# Mutating a minibinder against a bacterial response regulator receiver protein

Target, a bacterial response regulator receiver protein: MKSIRKIIVVEDEALTAMNLKLQLARFGYNVSNIVPTGEEAIASIEQENPDLILMDIRLAGMLNGIETARQIQTTHKDLPIIFMTGYTDPELQKQAEQLHPLAYVIKPVNIQELKTIISDACIFRSAK

Starting minibinder: SRRELEREIERVARELKALSKELERVYRAGGLDEKDYLHLKKYARYLERRAEGAKGMVERREYEKARDILQMVAFQLGKMQEFLREAAAQ

This is the structural model for those sequences.
């Protein structure tokens, strides 16, 4: 994870996703795609082979963010995921933690906190 | 009520069509770069699919689910309209 170059944002609110993209770009992180559903996230991951996923737990559609992450991990077990949520639900948080995400953050996302999480993850992969 | 939901679905459908036209107009006028235009277009299509889903929910008498979806669509539609007004005013 030292070289996090491609990030996919999975968020069903268009302007929230675009704002995250702009904020991350200011810190040198490339958001290569923003998508509103888990189904589109899975397709985008297969096509783009990203380094990190920012995933809203509560997605409209057939798959929520936890179900989406579970499917992603069947074929991309080492792909880091950061979950975002508007509020806490202990059962959902327990399920999310079973997937061993990099982090579980409360919306609105603090961009400085997000930068720290990503940066710390890159230290793990600094391959000595 | 069912009748309220049907009126809201019709209103949302009209506004989403208008949003798609305005999105293209603002893009062609130089208010958006191509990548942002394509992302917003994708989200407009997403909202259209959600509104169509609410129509099916009303037909199945799932009124609370339909109402929740329409509230979400209307909220996001309003935010996108505001964004486009600001982009067009430059």
């Amino acid at each position: 994870m030292k070289s996090i170059r491609k990030i996919i944002v999975v968020e069903d609110e268009a302007l929230t996703a675009m704002n995250l993209k702009l904020q991350l770009a200011r810190f040198g992180y490339n958001v290569s795609n923003i998508v509103p559903t888990g189904e589109e996230a899975i397709a985008s991951i297969e096509q783009e082979n990203p380094d990190l996923i920012l995933m809203d737990i509560r997605l409209a559609g057939m798959l929520n963010g936890i179900e989406t992450a579970r499917q992603i991990q069947t074929t991309h077990k080492d792909l880091p995921i950061i979950f975002m949520t508007g509020y806490t639900d202990p059962e959902l948080q327990k399920q999310a933690e079973q997937l061993h995400p990099l982090a579980y953050v409360i919306k609105p996302v603090n961009i400085q906190e997000l930068k720290t999480i990503i940066s710390d993850a890159c230290i793990f992969r600094s391959a000595k | 009520s069912r009748r309220e939901l049907e009126r809201e679905i019709e209103r949302v459908a009209r506004e989403l069509k208008a949003l798609s036209k305005e999105l293209e107009r603002v893009y062609r006028a130089g208010g958006l770069d191509e990548k942002d235009y394509l992302h917003l277009k994708k989200y407009a299509r997403y909202l259209e699919r959600r509104a169509e889903g609410a129509k099916g929910m009303v037909e199945r008498r799932e009124y609370e689910k339909a109402r929740d979806i329409l509230q979400m669509v209307a909220f996001q539609l309003g935010k996108m309209q505001e964004f486009l007004r600001e982009a067009a005013a430059q």

All structures here are computer models, and the effects on binding are predicted from those models rather than measured.

## H39D

H39D, in helix 2 of the binder, gives a large predicted gain. His39 rests against the target's Lys21 and Ile34. Aspartate keeps the Ile34 contact and forms a salt bridge with Lys21, while binder Lys35 stops packing against that same lysine. The likely benefit is a negative charge placed beside a positive one. This candidate becomes the working design.

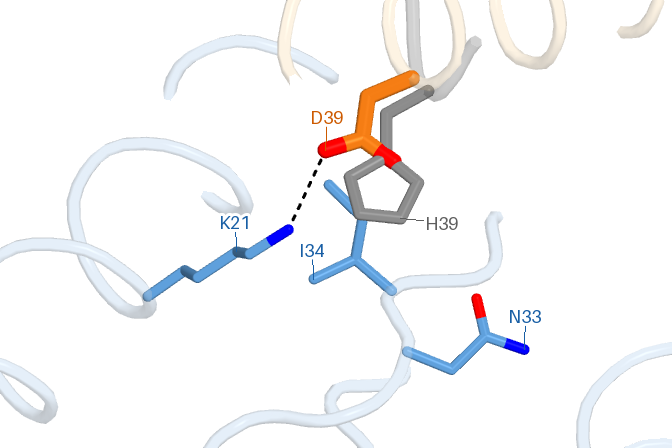
H39D beside target Lys21, Asn33 and Ile34, with the old side chain gray, the new one orange and target residues blue. Throughout, dashed lines are the polar contacts of just the one model drawn; some don't hold up in repeat predictions, and the text doesn't count them.

## K42H and Y43D

Together, K42H and Y43D rank far lower than the working design. In helix 2, Lys42 hydrogen-bonds to target Asn33 and the Ile34 backbone. Tyr43 hydrogen-bonds to the backbone of target Glu11 and Val35 and lies against Asp12 to Ala14 and Ile34 to Pro36. The candidate has no reliable pose, so its contacts are unknown. Histidine may lack the reach of lysine, and aspartate would replace a broad ring with a negative charge near acidic residues.

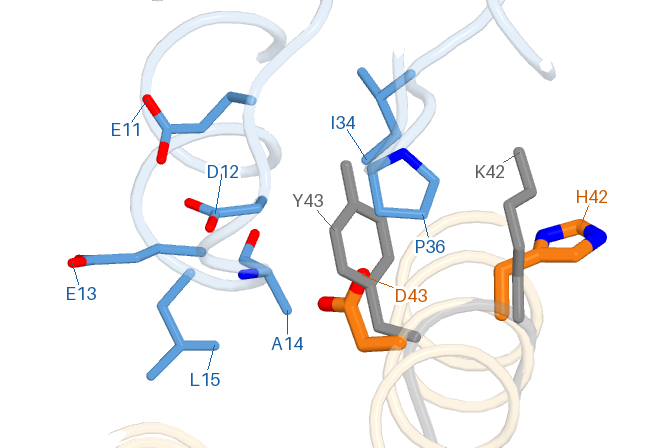
K42H and Y43D laid onto the earlier pose, with target Glu11 to Leu15, Ile34 and Pro36.

## D36E and D39Y

A large predicted loss follows D36E and D39Y. Asp36 in helix 2 normally touches target Met18, and Asp39 pairs with target Lys21. The model cannot place the mutant with confidence. Tyrosine cannot form that salt bridge, which is a plausible cause, although the longer side chain at 36 may contribute.

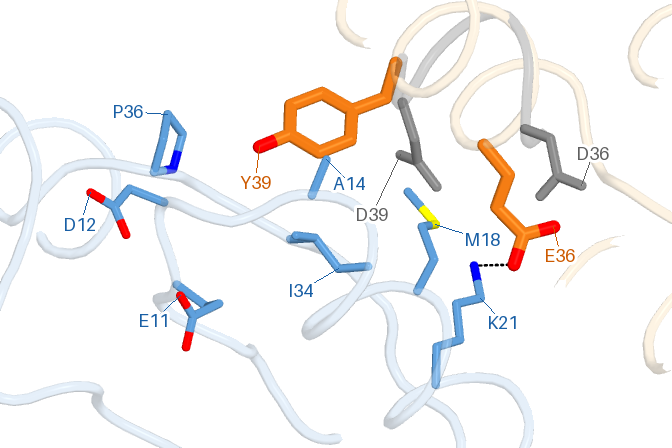
D36E and D39Y, with target residues including Met18, Lys21 and Ile34.

## Y43N and F83M

Y43N with F83M is predicted to impair binding severely. Two aromatic rings go at once: Tyr43, with its many contacts, and Phe83 in helix 3, which covers target Leu15 and Met18. No dependable pose emerges. Asparagine is probably too short to stand in for tyrosine, but its effect cannot be separated from that of methionine.

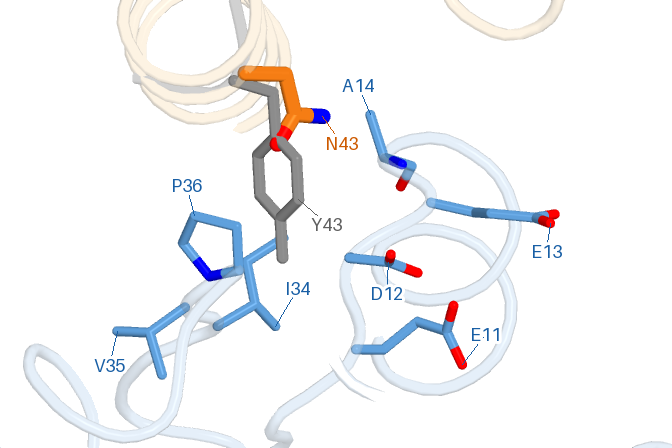
Y43N laid onto the earlier pose, with target Glu11 to Ala14 and Ile34 to Pro36.

## E82A

E82A leaves the ranking essentially unchanged. Neither glutamate nor alanine at this helix 3 position makes a lasting contact with the target, which probably explains the indifference. The working design keeps Glu82.

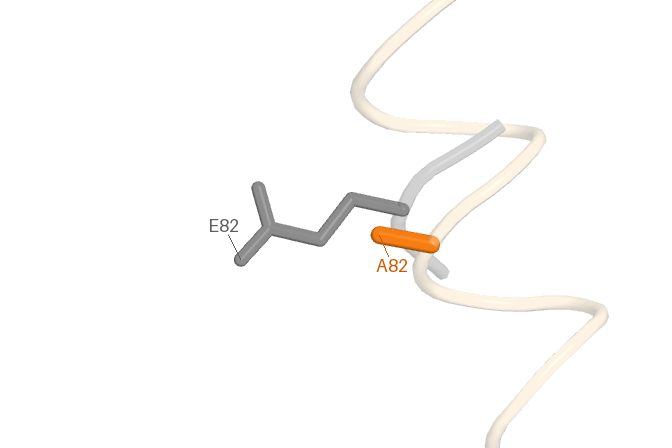
E82A, with no target residue close enough to be drawn.

## Q76Y

The Q76Y candidate ranks lower. Gln76 in helix 3 hydrogen-bonds to the backbone of target Asp12 and leans on Glu13. Tyrosine also hydrogen-bonds to Asp12 and packs against both residues, so the contacts do not explain the loss. A rigid ring may sit awkwardly on this acidic loop.

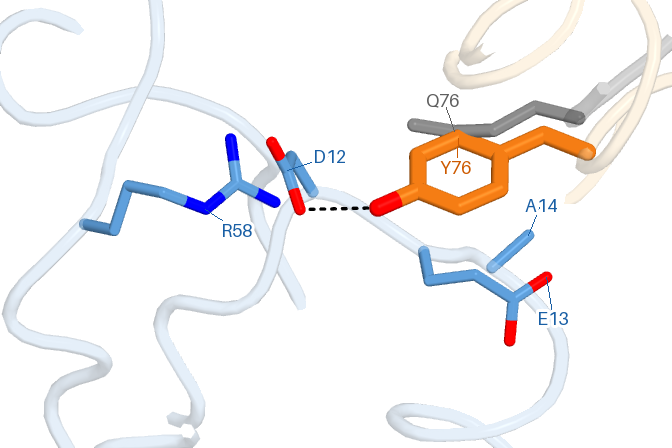
Q76Y near target Asp12, Glu13, Ala14 and Arg58.

## Q76N and L84V

Q76N and L84V bring a predicted gain. Asn76 gives up the hydrogen bond to target Asp12 but stays against Glu13, and position 84, also in helix 3, has no steady target contact before or after. Nearby, binder Lys79 now reaches target Leu15, and binder Met80 reaches Ala14. Smaller side chains may let the helix settle closer, though neither mutation can be credited alone. Both enter the working design.

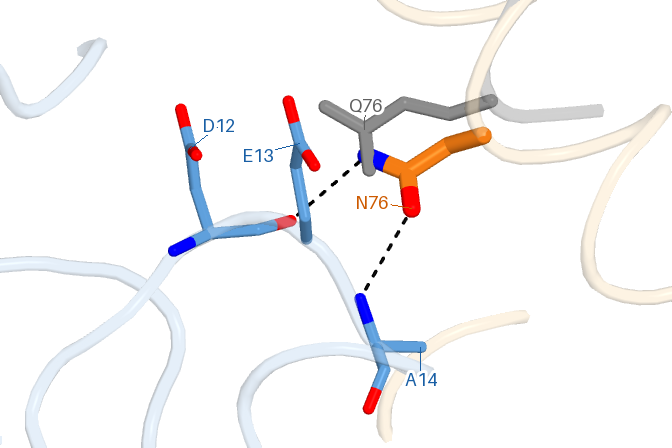
Q76N beside target Asp12, Glu13 and Ala14.

## N76R

N76R is predicted to impair binding. Arginine keeps the contact with target Glu13 and adds a salt bridge, a backbone hydrogen bond and packing with Asp12. Binder Met80, however, loses its hold on target Ala14. The new polar contacts may not repay that loss, since charged groups must shed water to pair.

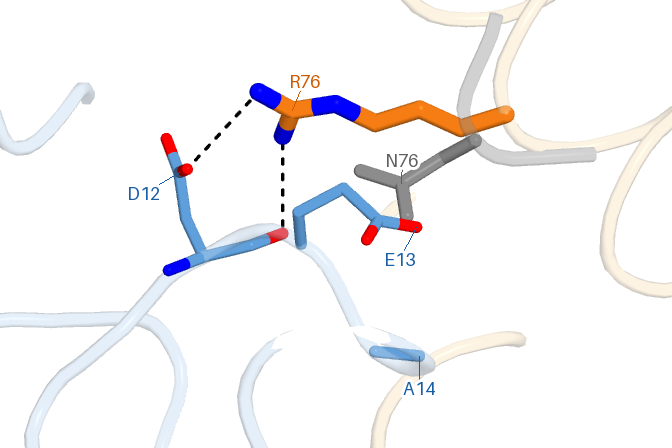
N76R beside target Asp12, Glu13 and Ala14.

## L19F and K35D

With L19F and K35D, the candidate ranks higher. Position 19 in helix 1 makes no consistent target contact as either residue, and position 35 in helix 2 only grazes target Lys21 before and after. No new contact accounts for the gain. Removing a positive charge near Lys21 could ease repulsion, or Phe19 could act within the binder's fold. Both mutations are carried forward.

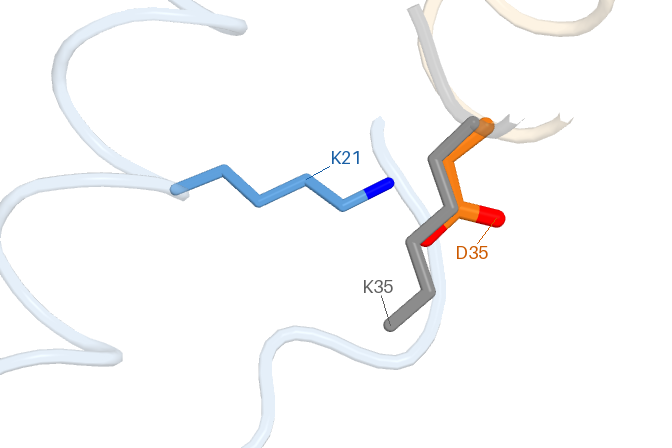
K35D near target Lys21.

## Y43V and Y46T

The pair Y43V and Y46T produces a large predicted loss. Tyr46 lies one helical turn from Tyr43 and spreads over target Asp12, Pro36 and Thr37. Without the two rings, the binder's placement is uncertain. Short, branched side chains presumably cannot cover the same surface, and valine has no hydroxyl to bond with the target backbone.

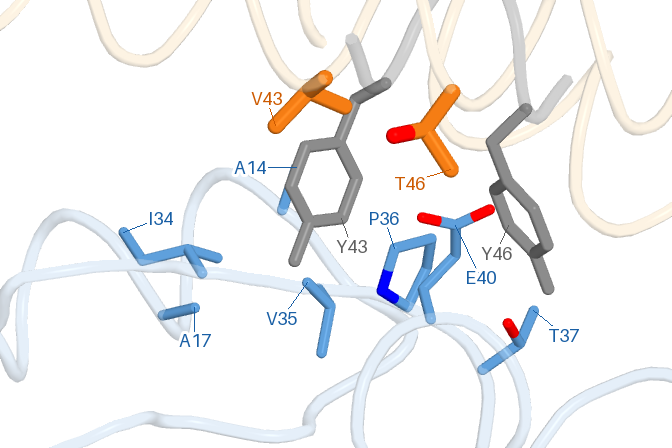
Y43V and Y46T, with target residues including Ala14 and Ile34 to Thr37.

## Y46V and R50E

Y46V combined with R50E ranks lower. Val46 retains target Pro36 but loses Asp12 and Thr37. Further along helix 2, Arg50 merely brushes target Ala60 and Gly61, and glutamate brushes only Gly61. Reduced packing at 46 is the more evident explanation, although the charge reversal may matter too.

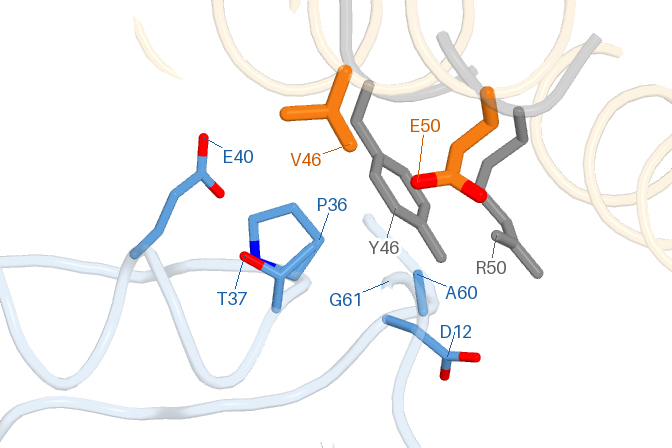
Y46V and R50E, with target Asp12, Pro36, Thr37, Glu40, Ala60 and Gly61.

## D35E and R50K

D35E and R50K make no appreciable difference to predicted binding. The longer Glu35 reaches target Lys21 and forms a salt bridge, while Lys50 skims target Ala60 and Gly61 as arginine does. Because binder Asp39 already pairs with Lys21, a second partner may add little. Neither mutation is kept.

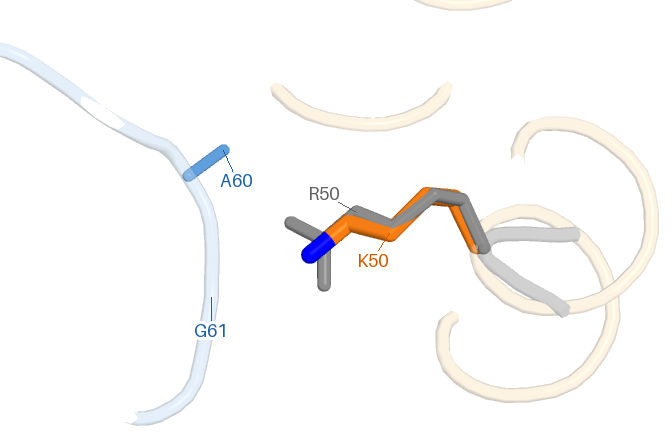
R50K near target Ala60 and Gly61.

## Y46L and R50Y

Predicted binding falls sharply with Y46L and R50Y. Tyr50 packs against target Ala60 and hydrogen-bonds to the Gly61 backbone. Leu46, though, touches only target Pro36, and binder Tyr43 loses its hydrogen bond to the Val35 backbone. The ring at 46 may help position its neighbor, a role that new contacts at the edge apparently do not replace.

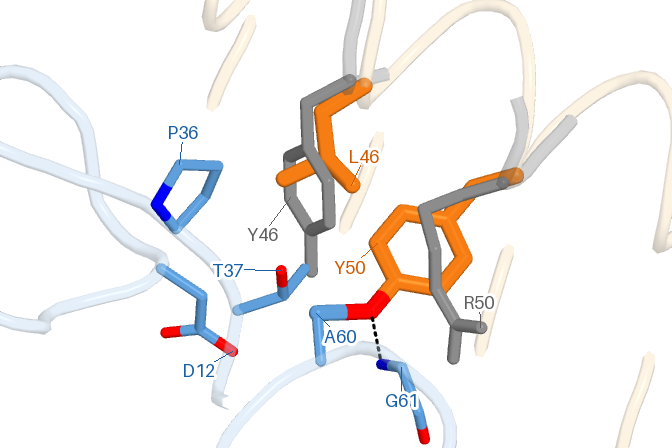
Y46L and R50Y, with target Asp12, Pro36, Thr37, Ala60 and Gly61.

## Y46V and K79E

The candidate carrying Y46V and K79E ranks far lower. Val46 again holds only target Pro36, and binder Tyr43 loses its bond to Val35, although binder Arg50 now packs on target Ala60. Glu79 still touches target Leu15 but brings a negative charge close to Glu13. That repulsion plausibly compounds the lost packing.

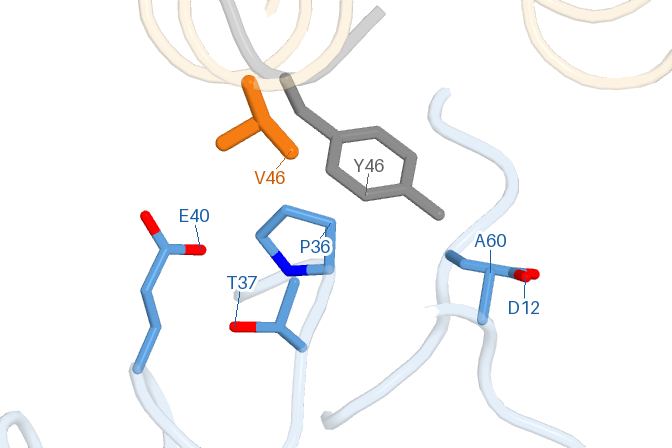
Y46V, with target Asp12, Pro36, Thr37, Glu40 and Ala60.

## R49Y and N76K

R49Y with N76K ranks about level with the working design. In helix 2, Arg49 forms a salt bridge with target Glu40, whereas tyrosine finds no steady partner. Lys76 stays against target Glu13 and trades the hydrogen bond that Asn76 now shows to the Ala14 backbone for a salt bridge with Asp12. Binder Tyr43 adds packing on target Val35, and Tyr46 a hydrogen bond to Asp12. Gains and losses may cancel, and the pair is not adopted.

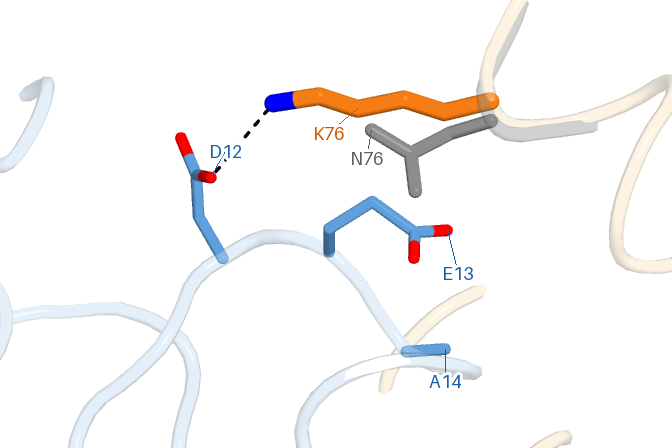
N76K beside target Asp12, Glu13 and Ala14.

## D35L and Y46F

Neither a predicted gain nor a loss is evident for D35L and Y46F. Leu35, like aspartate, scarcely meets target Lys21. Phe46 preserves the contacts with target Asp12, Pro36 and Thr37, and both it and binder Arg50 pack against Ala60. This suggests that the ring matters more than the hydroxyl at 46, and that 35 need not be acidic. The working design stands.

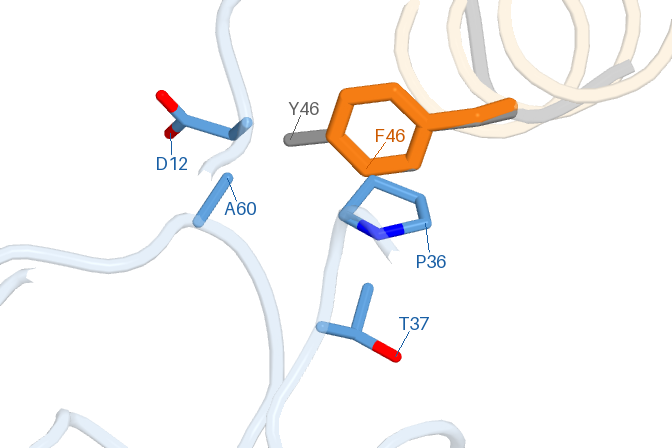
Y46F, with target Asp12, Pro36, Thr37 and Ala60.

## The final design

The best design carries L19F, K35D, H39D, Q76N and L84V. It ranks far higher than the starting minibinder, and its interface is modelled with confidence.

Final sequence: SRRELEREIERVARELKAFSKELERVYRAGGLDEDDYLDLKKYARYLERRAEGAKGMVERREYEKARDILQMVAFNLGKMQEFVREAAAQ

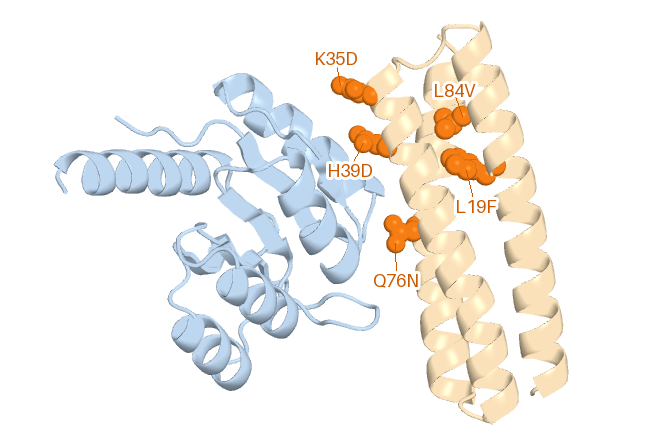
The final complex, with the target pale blue, the binder pale orange and the side chains that differ from the start as orange spheres.

## What the predictions favor

On binder helix 2, the predictions favor aspartate at 39, opposite target Lys21, and aromatic rings at 43 and 46. Tyr43 joins broad packing to hydrogen bonds with the target backbone, while 46 appears to accept tyrosine or phenylalanine. Binder Lys42 bonds to target Asn33 and Ile34, and binder Arg49 pairs with Glu40, though the latter seems replaceable.

The target's nonpolar patch of Ala14, Leu15 and Met18 is covered by binder Leu40, Met80 and Phe83, helped by Asp36, Asp39 and Lys79. At binder position 76, the small, polar asparagine is preferred to arginine, and tyrosine does worse than glutamine.

Non-aromatic residues at binder positions 43 and 46 are best avoided: every candidate with one ranks lower, although each also carries a second mutation. Positive charge at 35, near target Lys21, and negative charge at 79, near target Glu13, also look unfavorable on similarly paired evidence. An extra salt bridge or hydrogen bond is no assurance of a predicted gain, especially when existing packing is lost.